Interviewer: The site on this YozE SAM-like domain-containing protein from Sphingomonadales mixes nonpolar helix residues with many aspartates. How does a binder cover the greasy parts without stranding charges away from water? Our starting point is an antibody Fv.

Target: MPDTNDPESYLRKREPFGRWLIAQRDRGDWVDDLANAARGDRTFPKDGDPEAVRAHLRAQQADGDVFQAVDDAETDWLSY

Starting Fv: VH: QVQLVQSGAEVKKPGASVKVSCKASGYTSTPYSIHWVRQAPGQGLEWMGRINPDDGNTKYAPRLQDRVTMTRDTSTSTVYMELSSLRSEDTAVYYCARQVYSIINFGSGLDYWGQGTTVTVSS VL: DVVMTQSPLSLPVTLGQPASISCKSSQSLVYGEGVIRLNWFQQRPGQSPRRLIYKASNRDSGVPDRFSGSGSGTDFTLKISRVEAEDVGVYYCMQNYKSPITFGQGTRLEIK

Modelled complex:
């Protein structure tokens, strides 16, 4: 059921980006590798938006190219 | 240190099946999958598929998907590759290899390989 | 499938001289502006493959610095600056850009 404490909750049905990302698999692109890495990270911000995920990855000294994979994932997540 | 140890050599007749094991030791916190790659005598390397041992998720090479099955036993850190309906062209050394999923070395793959398992299919 | 094509397939080299191996892919192996999904492996006689280079140019730990990788897009090169006797074997490029993973045909390096 929608969250009745937030009148806009009926309009926002999208999962948090972090939870959506860790569920990705078998896409055939580099988002799969990011998702596999994230599933093994006990501190991954599962309830976070894309900026929370980027901040987390920066704090872990992620390869700079990871952030382009996050951009691709965010585009797909927003297009749902 | 990470080691992948495979089961011993097999001799099979055409039409039989073979099941090869690959046991991982040297634990890591980094997520990984196990890939299978075979090499016919005097030939190059052919990727067969991979399995993620944590959830059993598999992906198979399209040319083999009707005959290959990969499974795992989480209690023993072992994955298995089974190839059915064997033919003489399936004679090969079968390798398992690890892919680690790392945000530090994003895009790398197959860093450790097992010793190989020779499978001979003869009539 | 991404087709990986190596040349030469046979490479006799004088000890101490440089060697160069080409690998071409049928599709670009680059995500975005930087992540190159190209790897190089060495297989010595009777041994399992050993990874030398990942992401086109990154040497694995324990790989001598006489090995170097370069290239981007579809054209890649493995170089050995001074070939030693222990370098005898078959060298493979591999893409992990798209499933299925595919290898080049291999380049057999021999001391002449």
């Amino acid at each position: 059921m929608p969250d009745t404490n937030d009148p806009e909750s009926y309009l926002r049905k999208r999962e948090p980006f972090g939870r959506w990302l860790i569920a990705q698999r078998d896409r055939g692109d580099w988002v799969d590798d990011l998702a596999n890495a994230a599933r093994g990270d006990r501190t991954f911000p599962k309830d976070g938006d894309p900026e929370a995920v980027r901040a987390h990855l920066r704090a872990q000294q992620a390869d700079g190219d990871v952030f382009q994979a996050v951009d691709d994932a965010e585009t797909d997540w927003l297009s749902y | 240190q990470v080691q992948l140890v495979q089961s011993g050599a097999e001799v099979k007749k055409p039409g039989a099946s073979v099941k090869v094991s690959c046991k991982a030791s040297g634990y890591t916190s980094t997520p990984y999958s196990i890939h299978w790659v075979r090499q016919a005598p005097g030939q190059g390397l052919e990727w067969m598929g991979r399995i993620n041992p944590d959830d059993g998720n598999t992906k198979y090479a399209p040319r083999l998907q009707d005959r290959v099955t990969m499974t795992r036993d989480t209690s023993t850190s072992t994955v298995y590759m089974e190839l059915s309906s064997l033919r003489s062209e399936d004679t090969a050394v079968y390798y398992c290899a690890r892919q680690v999923y790392s945000i530090i070395n994003f895009g790398s793959g197959l860093d450790y390989w097992g010793q190989g398992t020779t499978v001979t299919v003869s009539s | 499938d991404v087709v990986m094509t190596q040349s030469p397939l046979s490479l006799p080299v004088t000890l101490g001289q440089p060697a160069s191996i080409s690998c071409k892919s049928s599709q670009s192996l680059v995500y975005g502006e930087g992540v190159i999904r190209l790897n190089w492996f060495q297989q010595r006689p009777g041994q399992s493959p050993r990874r030398l280079i990942y992401k086109a140019s990154n040497r694995d730990s324990g790989v001598p610095d006489r090995f170097s990788g370069s290239g981007s897009g579809t054209d890649f090169t493995l170089k050995i600056s001074r070939v030693e006797a222990e370098d005898v074997g078959v060298y493979y490029c591999m893409q992990n850009y798209k499933s299925p993973i595919t290898f080049g045909q291999g380049t057999r390096l021999e001391i002449k």

Designer: Every structure and binding effect we discuss is computed, not measured. Binder residues carry VH or VL, and the rest belong to the target. Numbering runs sequentially along each chain, without an antibody scheme.

At the start, CDR-H3 lays VH Y101, VH I103 and VH F106 against the helices, while VL Y31 and VL V35 rest on target W30. Around them, salt bridges join VH R50 to D26, VH D55 to R25, VL R37 to D33 and VL K55 to D63. Each round is compared with the parent, the best design so far.

Interviewer: True or false: VH N57→G/VH I103→W/VL G32→H/VL V35→I strengthens binding.

Designer: True, predicted binding improves, and this becomes the parent. VH I103 touches L57, Q60 and A62. The tryptophan keeps those and the backbone hydrogen bond with D63, reaches L34, A37, A38, F44 and V66, and hydrogen-bonds to D41. An indole suits a nonpolar pocket with an acceptor for its NH.

In CDR-L1, VL H32 lies against W30 and Q68, which glycine only grazes, and hydrogen-bonds to D72. VL I35 adds contact with Q68, while VH G57 gives up a hydrogen bond to D26. This round alone cannot divide the credit.

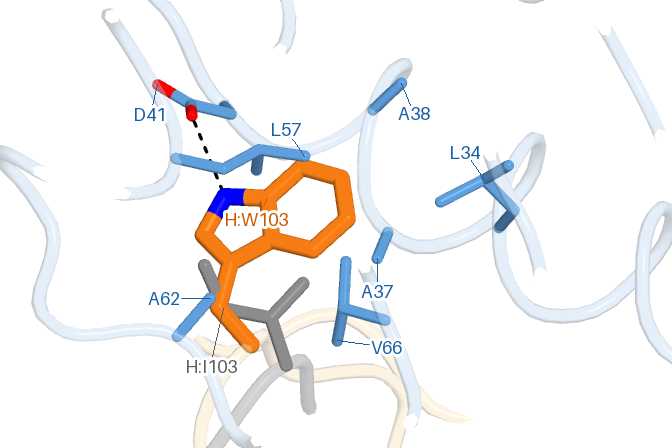
VH I103→W, with the old side chain gray, the new one orange, and target residues including L34, D41 and L57 blue. Dashes in these pictures mark polar contacts in a single prediction; the discussion ignores those that don't recur across predictions.

Interviewer: Is VL Y97→F an upgrade over the parent?

Designer: Yes, it's a predicted upgrade, and it carries forward. This CDR-L3 tyrosine only brushes G28, and phenylalanine, lacking the hydroxyl, makes no lasting contact. The contacts don't explain the gain.

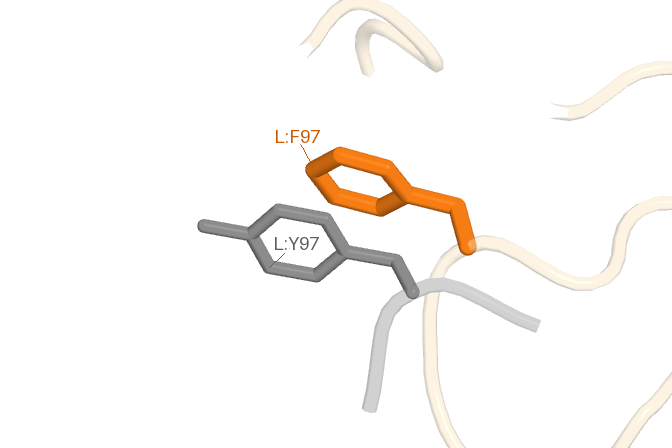
VL Y97→F, with no target residue near enough to draw.

Interviewer: Does the Fv bind better with VH D54→Y?

Designer: No, it's predicted to bind far worse, so the parent stays. The CDR-H2 aspartate sits just within reach of R39. Tyrosine finds no steady partner, and VL I35 loses Q68. Removing a negative charge near an arginine may matter more than that faint contact suggests.

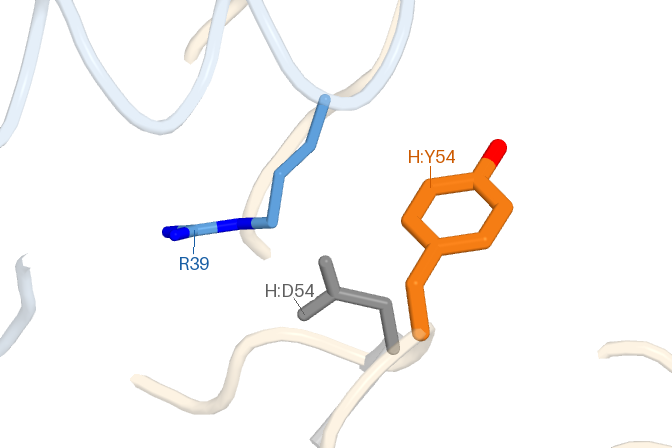
VH D54→Y beside target R39.

Interviewer: Is VL I35→T neutral for binding?

Designer: No, the prediction is that it's detrimental. Isoleucine lies against W30, D65 and Q68. Threonine hydrogen-bonds to D65 but loses Q68, and VL H32 comes off W30. New contacts from VL Y31 to Q68 and A69, and a hydrogen bond from VH Y101 to N36, apparently don't compensate. Nonpolar bulk seems more useful here, and isoleucine stays.

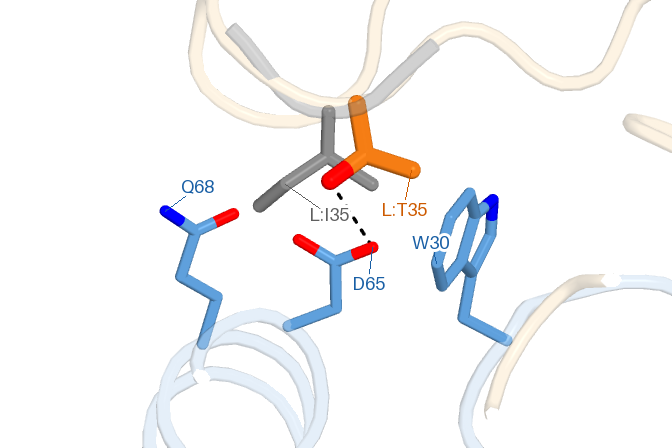
VL I35→T with target W30, D65 and Q68.

Interviewer: How does VL Y31→F affect the thermodynamic favourability of binding?

Designer: Computed favourability goes down, so tyrosine is kept. Both rings rest on W30, leaving no clear explanation in the contacts. In the starting design this tyrosine also hydrogen-bonds to the W30 backbone, so its hydroxyl may matter, although that bond isn't evident in the present parent.

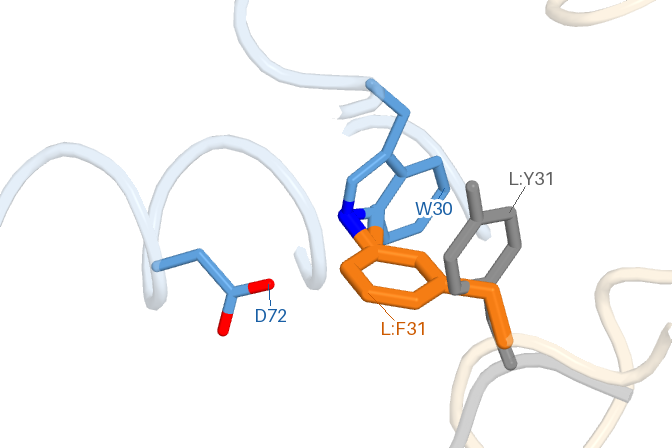
VL Y31→F with target W30 and D72.

Interviewer: True or false: VH S108→R strengthens binding.

Designer: True, modelled binding improves greatly, giving a new parent. Yet neither side chain at this CDR-H3 position steadily touches the target. Elsewhere, VL S99 gains a backbone hydrogen bond with G28, and VL H32 hydrogen-bonds to Q68. VH W103 loses its packing against D41 while keeping the hydrogen bond, and VH F106 loses a backbone hydrogen bond to D63. The added positive charge may suit this acidic surface, or the loops may settle differently, but both are inferences.

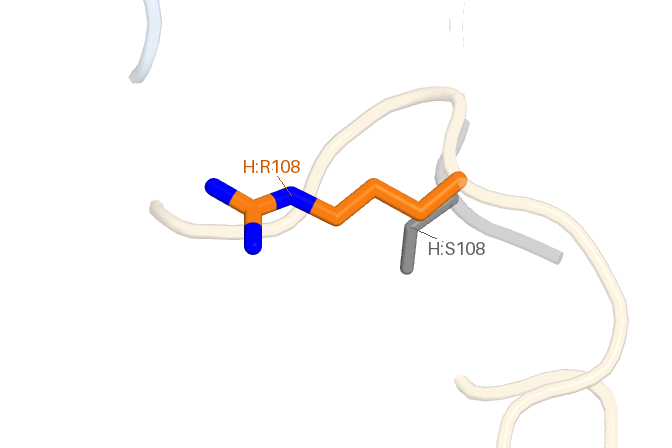
VH S108→R, with no target residue close enough to show.

Interviewer: Is VH W103→R an upgrade?

Designer: No, it's a large predicted downgrade, and it is dropped. Tryptophan fills the pocket lined by L34, F44, L57 and V66. The arginine variant cannot be placed reliably on the target, so its contacts are unknown. Burying a charge among those side chains is probably costly, even with D41 nearby.

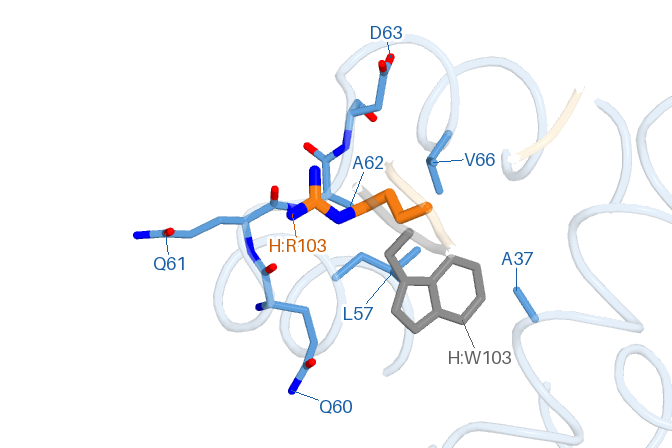
VH W103→R laid onto the parent's pose, with target residues including A37, L57, D63 and V66.

Interviewer: Does the Fv bind better with VL H32→R?

Designer: No, predicted binding is about the same, and histidine stays. Arginine still leans on W30 and Q68, and trades hydrogen bonds to Q68 and D72 for salt bridges with D71 and D72. Those may only repay the cost of pulling the charges out of water.

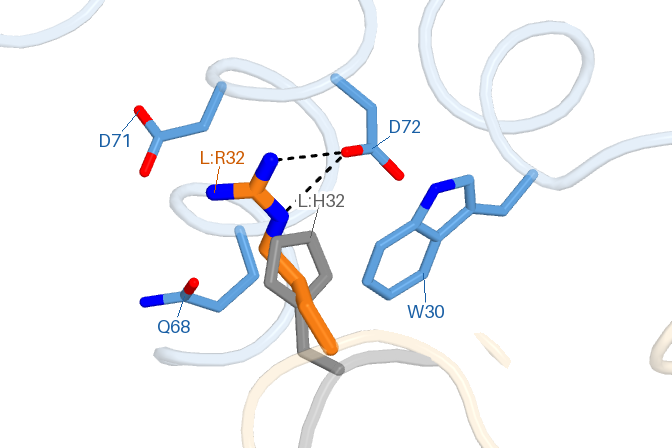
VL H32→R with target W30, Q68, D71 and D72.

Interviewer: Is going back with VL H32→G neutral?

Designer: Yes, it's computed to be neutral, so the parent is unchanged. Glycine gives up the histidine's contacts and merely skims Q68. VH F106 loses W30, while VL Y31 picks up D29 and the VL E33 backbone hydrogen-bonds to Q68. With histidine, arginine and glycine faring alike, this side chain seems to contribute little overall, however well connected it looks.

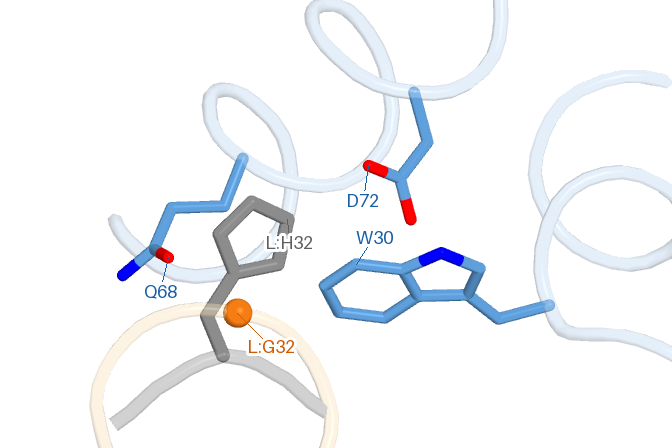
VL H32→G with target W30, Q68 and D72.

Interviewer: What happens to the favourability of binding with VH R50→K/VH Y101→Q/VH I104→F/VL F97→R?

Designer: It falls sharply in the prediction, and none of these is kept. Lysine at VH 50 loses the salt bridge with D26. Glutamine at VH 101 hydrogen-bonds to D33 but lacks the ring's contact with A37. VH F104 settles against Q60 and Q61, which isoleucine hardly reaches, and VL R97 loses a light touch on G28 and D29.

The bridge from VL R37 to D33 and the bond from VL S99 to G28 also disappear. Gains, including a bridge from VH R108 to D63, seem insufficient. The grip on the target's D26 to G28 loop may be important, but no single change can be blamed.

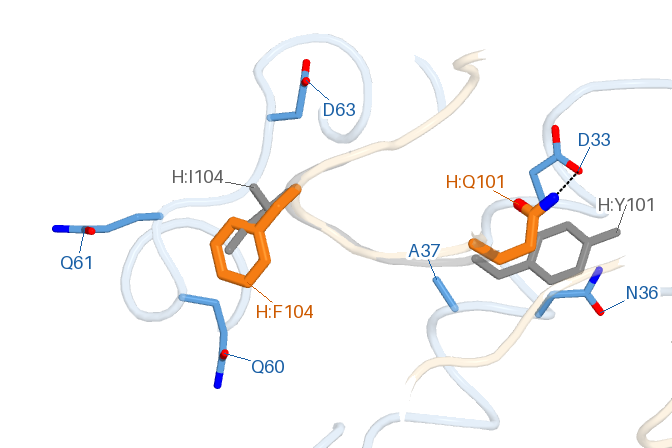
VH Y101→Q/VH I104→F with target D33, N36, A37, Q60, Q61 and D63.

Interviewer: True or false: VL I35→N strengthens binding.

Designer: False; binding is expected to weaken, and isoleucine remains. Asparagine still meets W30 and D65, and replaces packing against Q68 with a hydrogen bond, while VL H32 loses its own bond to Q68. As with threonine, a polar contact appears to be a poor trade for a nonpolar surface beside W30.

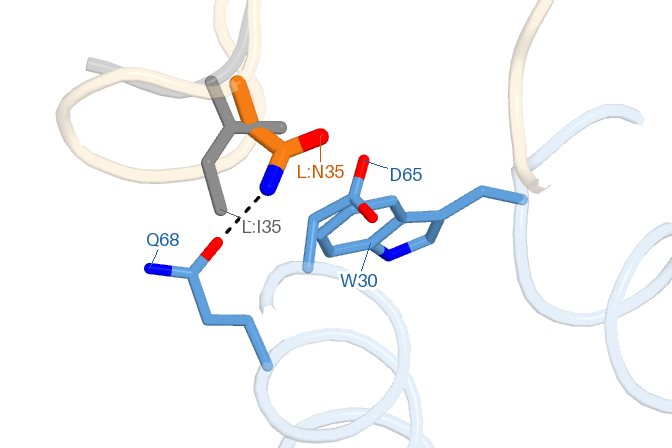
VL I35→N with target W30, D65 and Q68.

Interviewer: Is VH Y101→G an upgrade over the parent?

Designer: No, it's modelled as a steep downgrade, so tyrosine stays. Its ring covers D33, N36 and A37 along a helix, whereas glycine scarcely reaches the last two. VH W103 regains packing against D41, but the ring's broad contact is gone. Glycine may also loosen CDR-H3, making the loop costlier to order on binding.

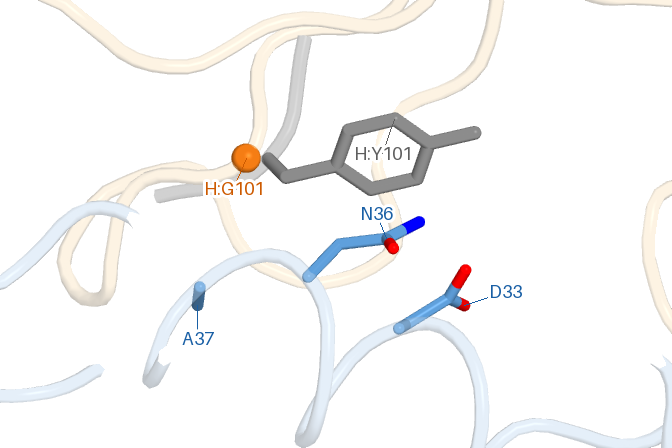
VH Y101→G with target D33, N36 and A37.

Interviewer: Does the Fv bind better with VH F106→W?

Designer: No, far worse by prediction, and phenylalanine is kept. Both rings contact W30, D33, L34, D65, V66 and A69. Tryptophan even adds a hydrogen bond to the D33 backbone, and VH Y101 gains one to N36, so the contacts don't account for the loss. Perhaps the larger ring strains a space that phenylalanine already fills.

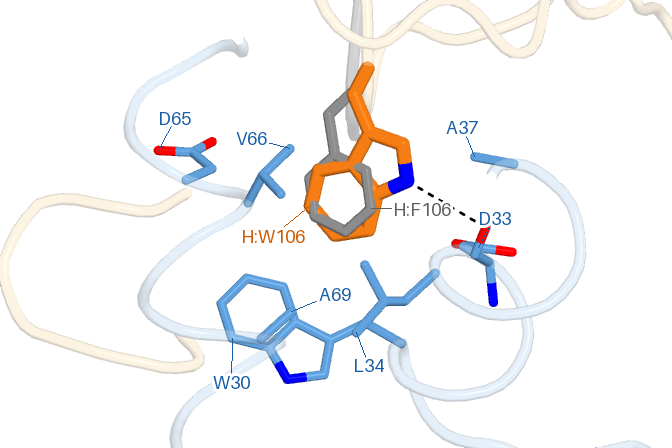
VH F106→W among target residues including W30, D33, L34 and V66.

Interviewer: Is VH W103→N a neutral change?

Designer: No, it's predicted to be highly detrimental, and the parent stands. No trustworthy bound arrangement emerges, so I can't describe new contacts. Asparagine could in principle donate a hydrogen bond to D41, but a small amide is unlikely to replace the indole's broad nonpolar surface.

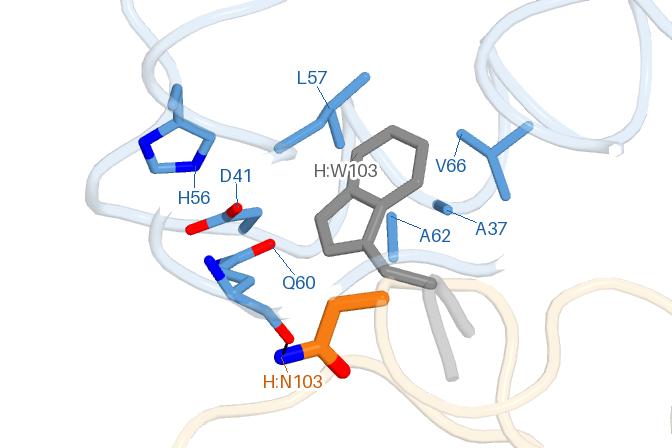
VH W103→N with target residues including A37, D41, L57 and V66.

Interviewer: How is the favourability of binding affected by VH W103→I/VL H32→R/VL I36→T/VL N96→H?

Designer: Computed favourability drops a long way, and the set is discarded. Isoleucine at VH 103 keeps A37, L57, A62 and the backbone bond with D63, but loses the rest of the pocket, including D41. VL R32 makes only a salt bridge with D72. VL positions 36 and 96 have no stable target contact before or after. The hydrogen bonds from VL Y31 to W30 and VL S99 to G28 also go. Since VL H32→R alone is predicted to be neutral, the lost tryptophan is my main suspect, though this round doesn't isolate it.

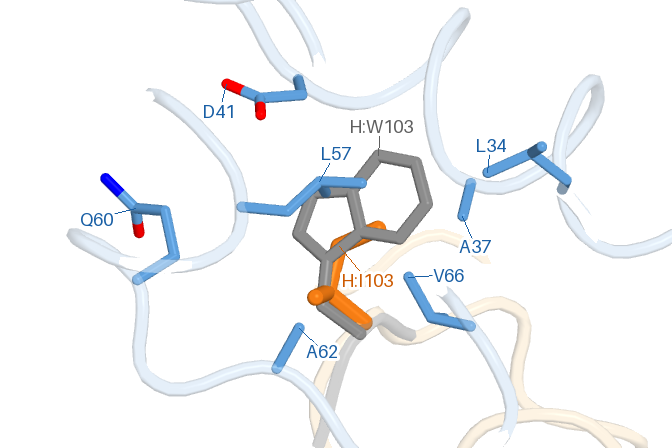
VH W103→I with target residues including L34, A37, D41, L57 and A62.

Interviewer: Which design comes out best overall?

Designer: The one carrying VH N57→G/VH I103→W/VH S108→R/VL G32→H/VL V35→I/VL Y97→F. It is predicted to bind far better than the start, and its interface is modelled with confidence.

Final Fv: VH: QVQLVQSGAEVKKPGASVKVSCKASGYTSTPYSIHWVRQAPGQGLEWMGRINPDDGGTKYAPRLQDRVTMTRDTSTSTVYMELSSLRSEDTAVYYCARQVYSWINFGRGLDYWGQGTTVTVSS VL: DVVMTQSPLSLPVTLGQPASISCKSSQSLVYHEGIIRLNWFQQRPGQSPRRLIYKASNRDSGVPDRFSGSGSGTDFTLKISRVEAEDVGVYYCMQNFKSPITFGQGTRLEIK

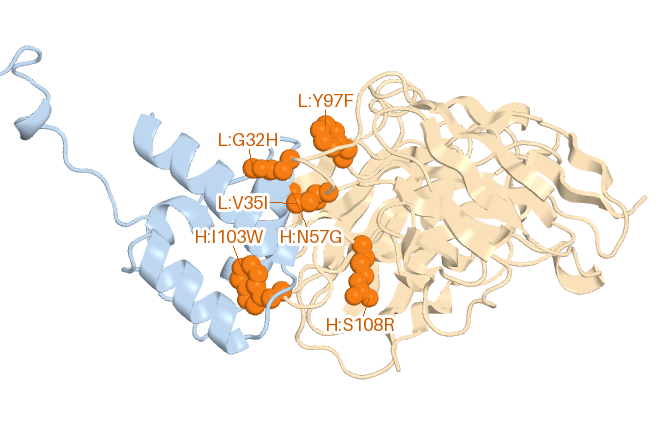
The final complex, with the target pale blue, the binder pale orange, and side chains that differ from the start as orange spheres.

Interviewer: So what does this target want from a binder?

Designer: The predictions favour an aromatic CDR-H3 core: tryptophan at VH 103 filling the pocket and bonding to D41, phenylalanine at VH 106 among W30, L34 and V66, and tyrosine at VH 101 along the helix. Beside W30, they favour tyrosine at VL 31 and nonpolar isoleucine at VL 35, while VL 32 is tolerant.

Around that core, the final model pairs charges: VH R50 with D26, VL R37 with D33, VL K55 with D63 and D65, VH D55 with R25, and VH D54 with both R25 and R39. Most of those pairs aren't probed singly. Arginine at VH 108 and phenylalanine at VL 97 are also favoured, despite lacking steady contacts.

The predictions argue against charged or small polar residues at VH 103, removing the ring at VH 101, enlarging it at VH 106, polar replacements at VL 35, and tyrosine in place of VH D54. An extra hydrogen bond is not expected to make up for disturbing a good nonpolar fit.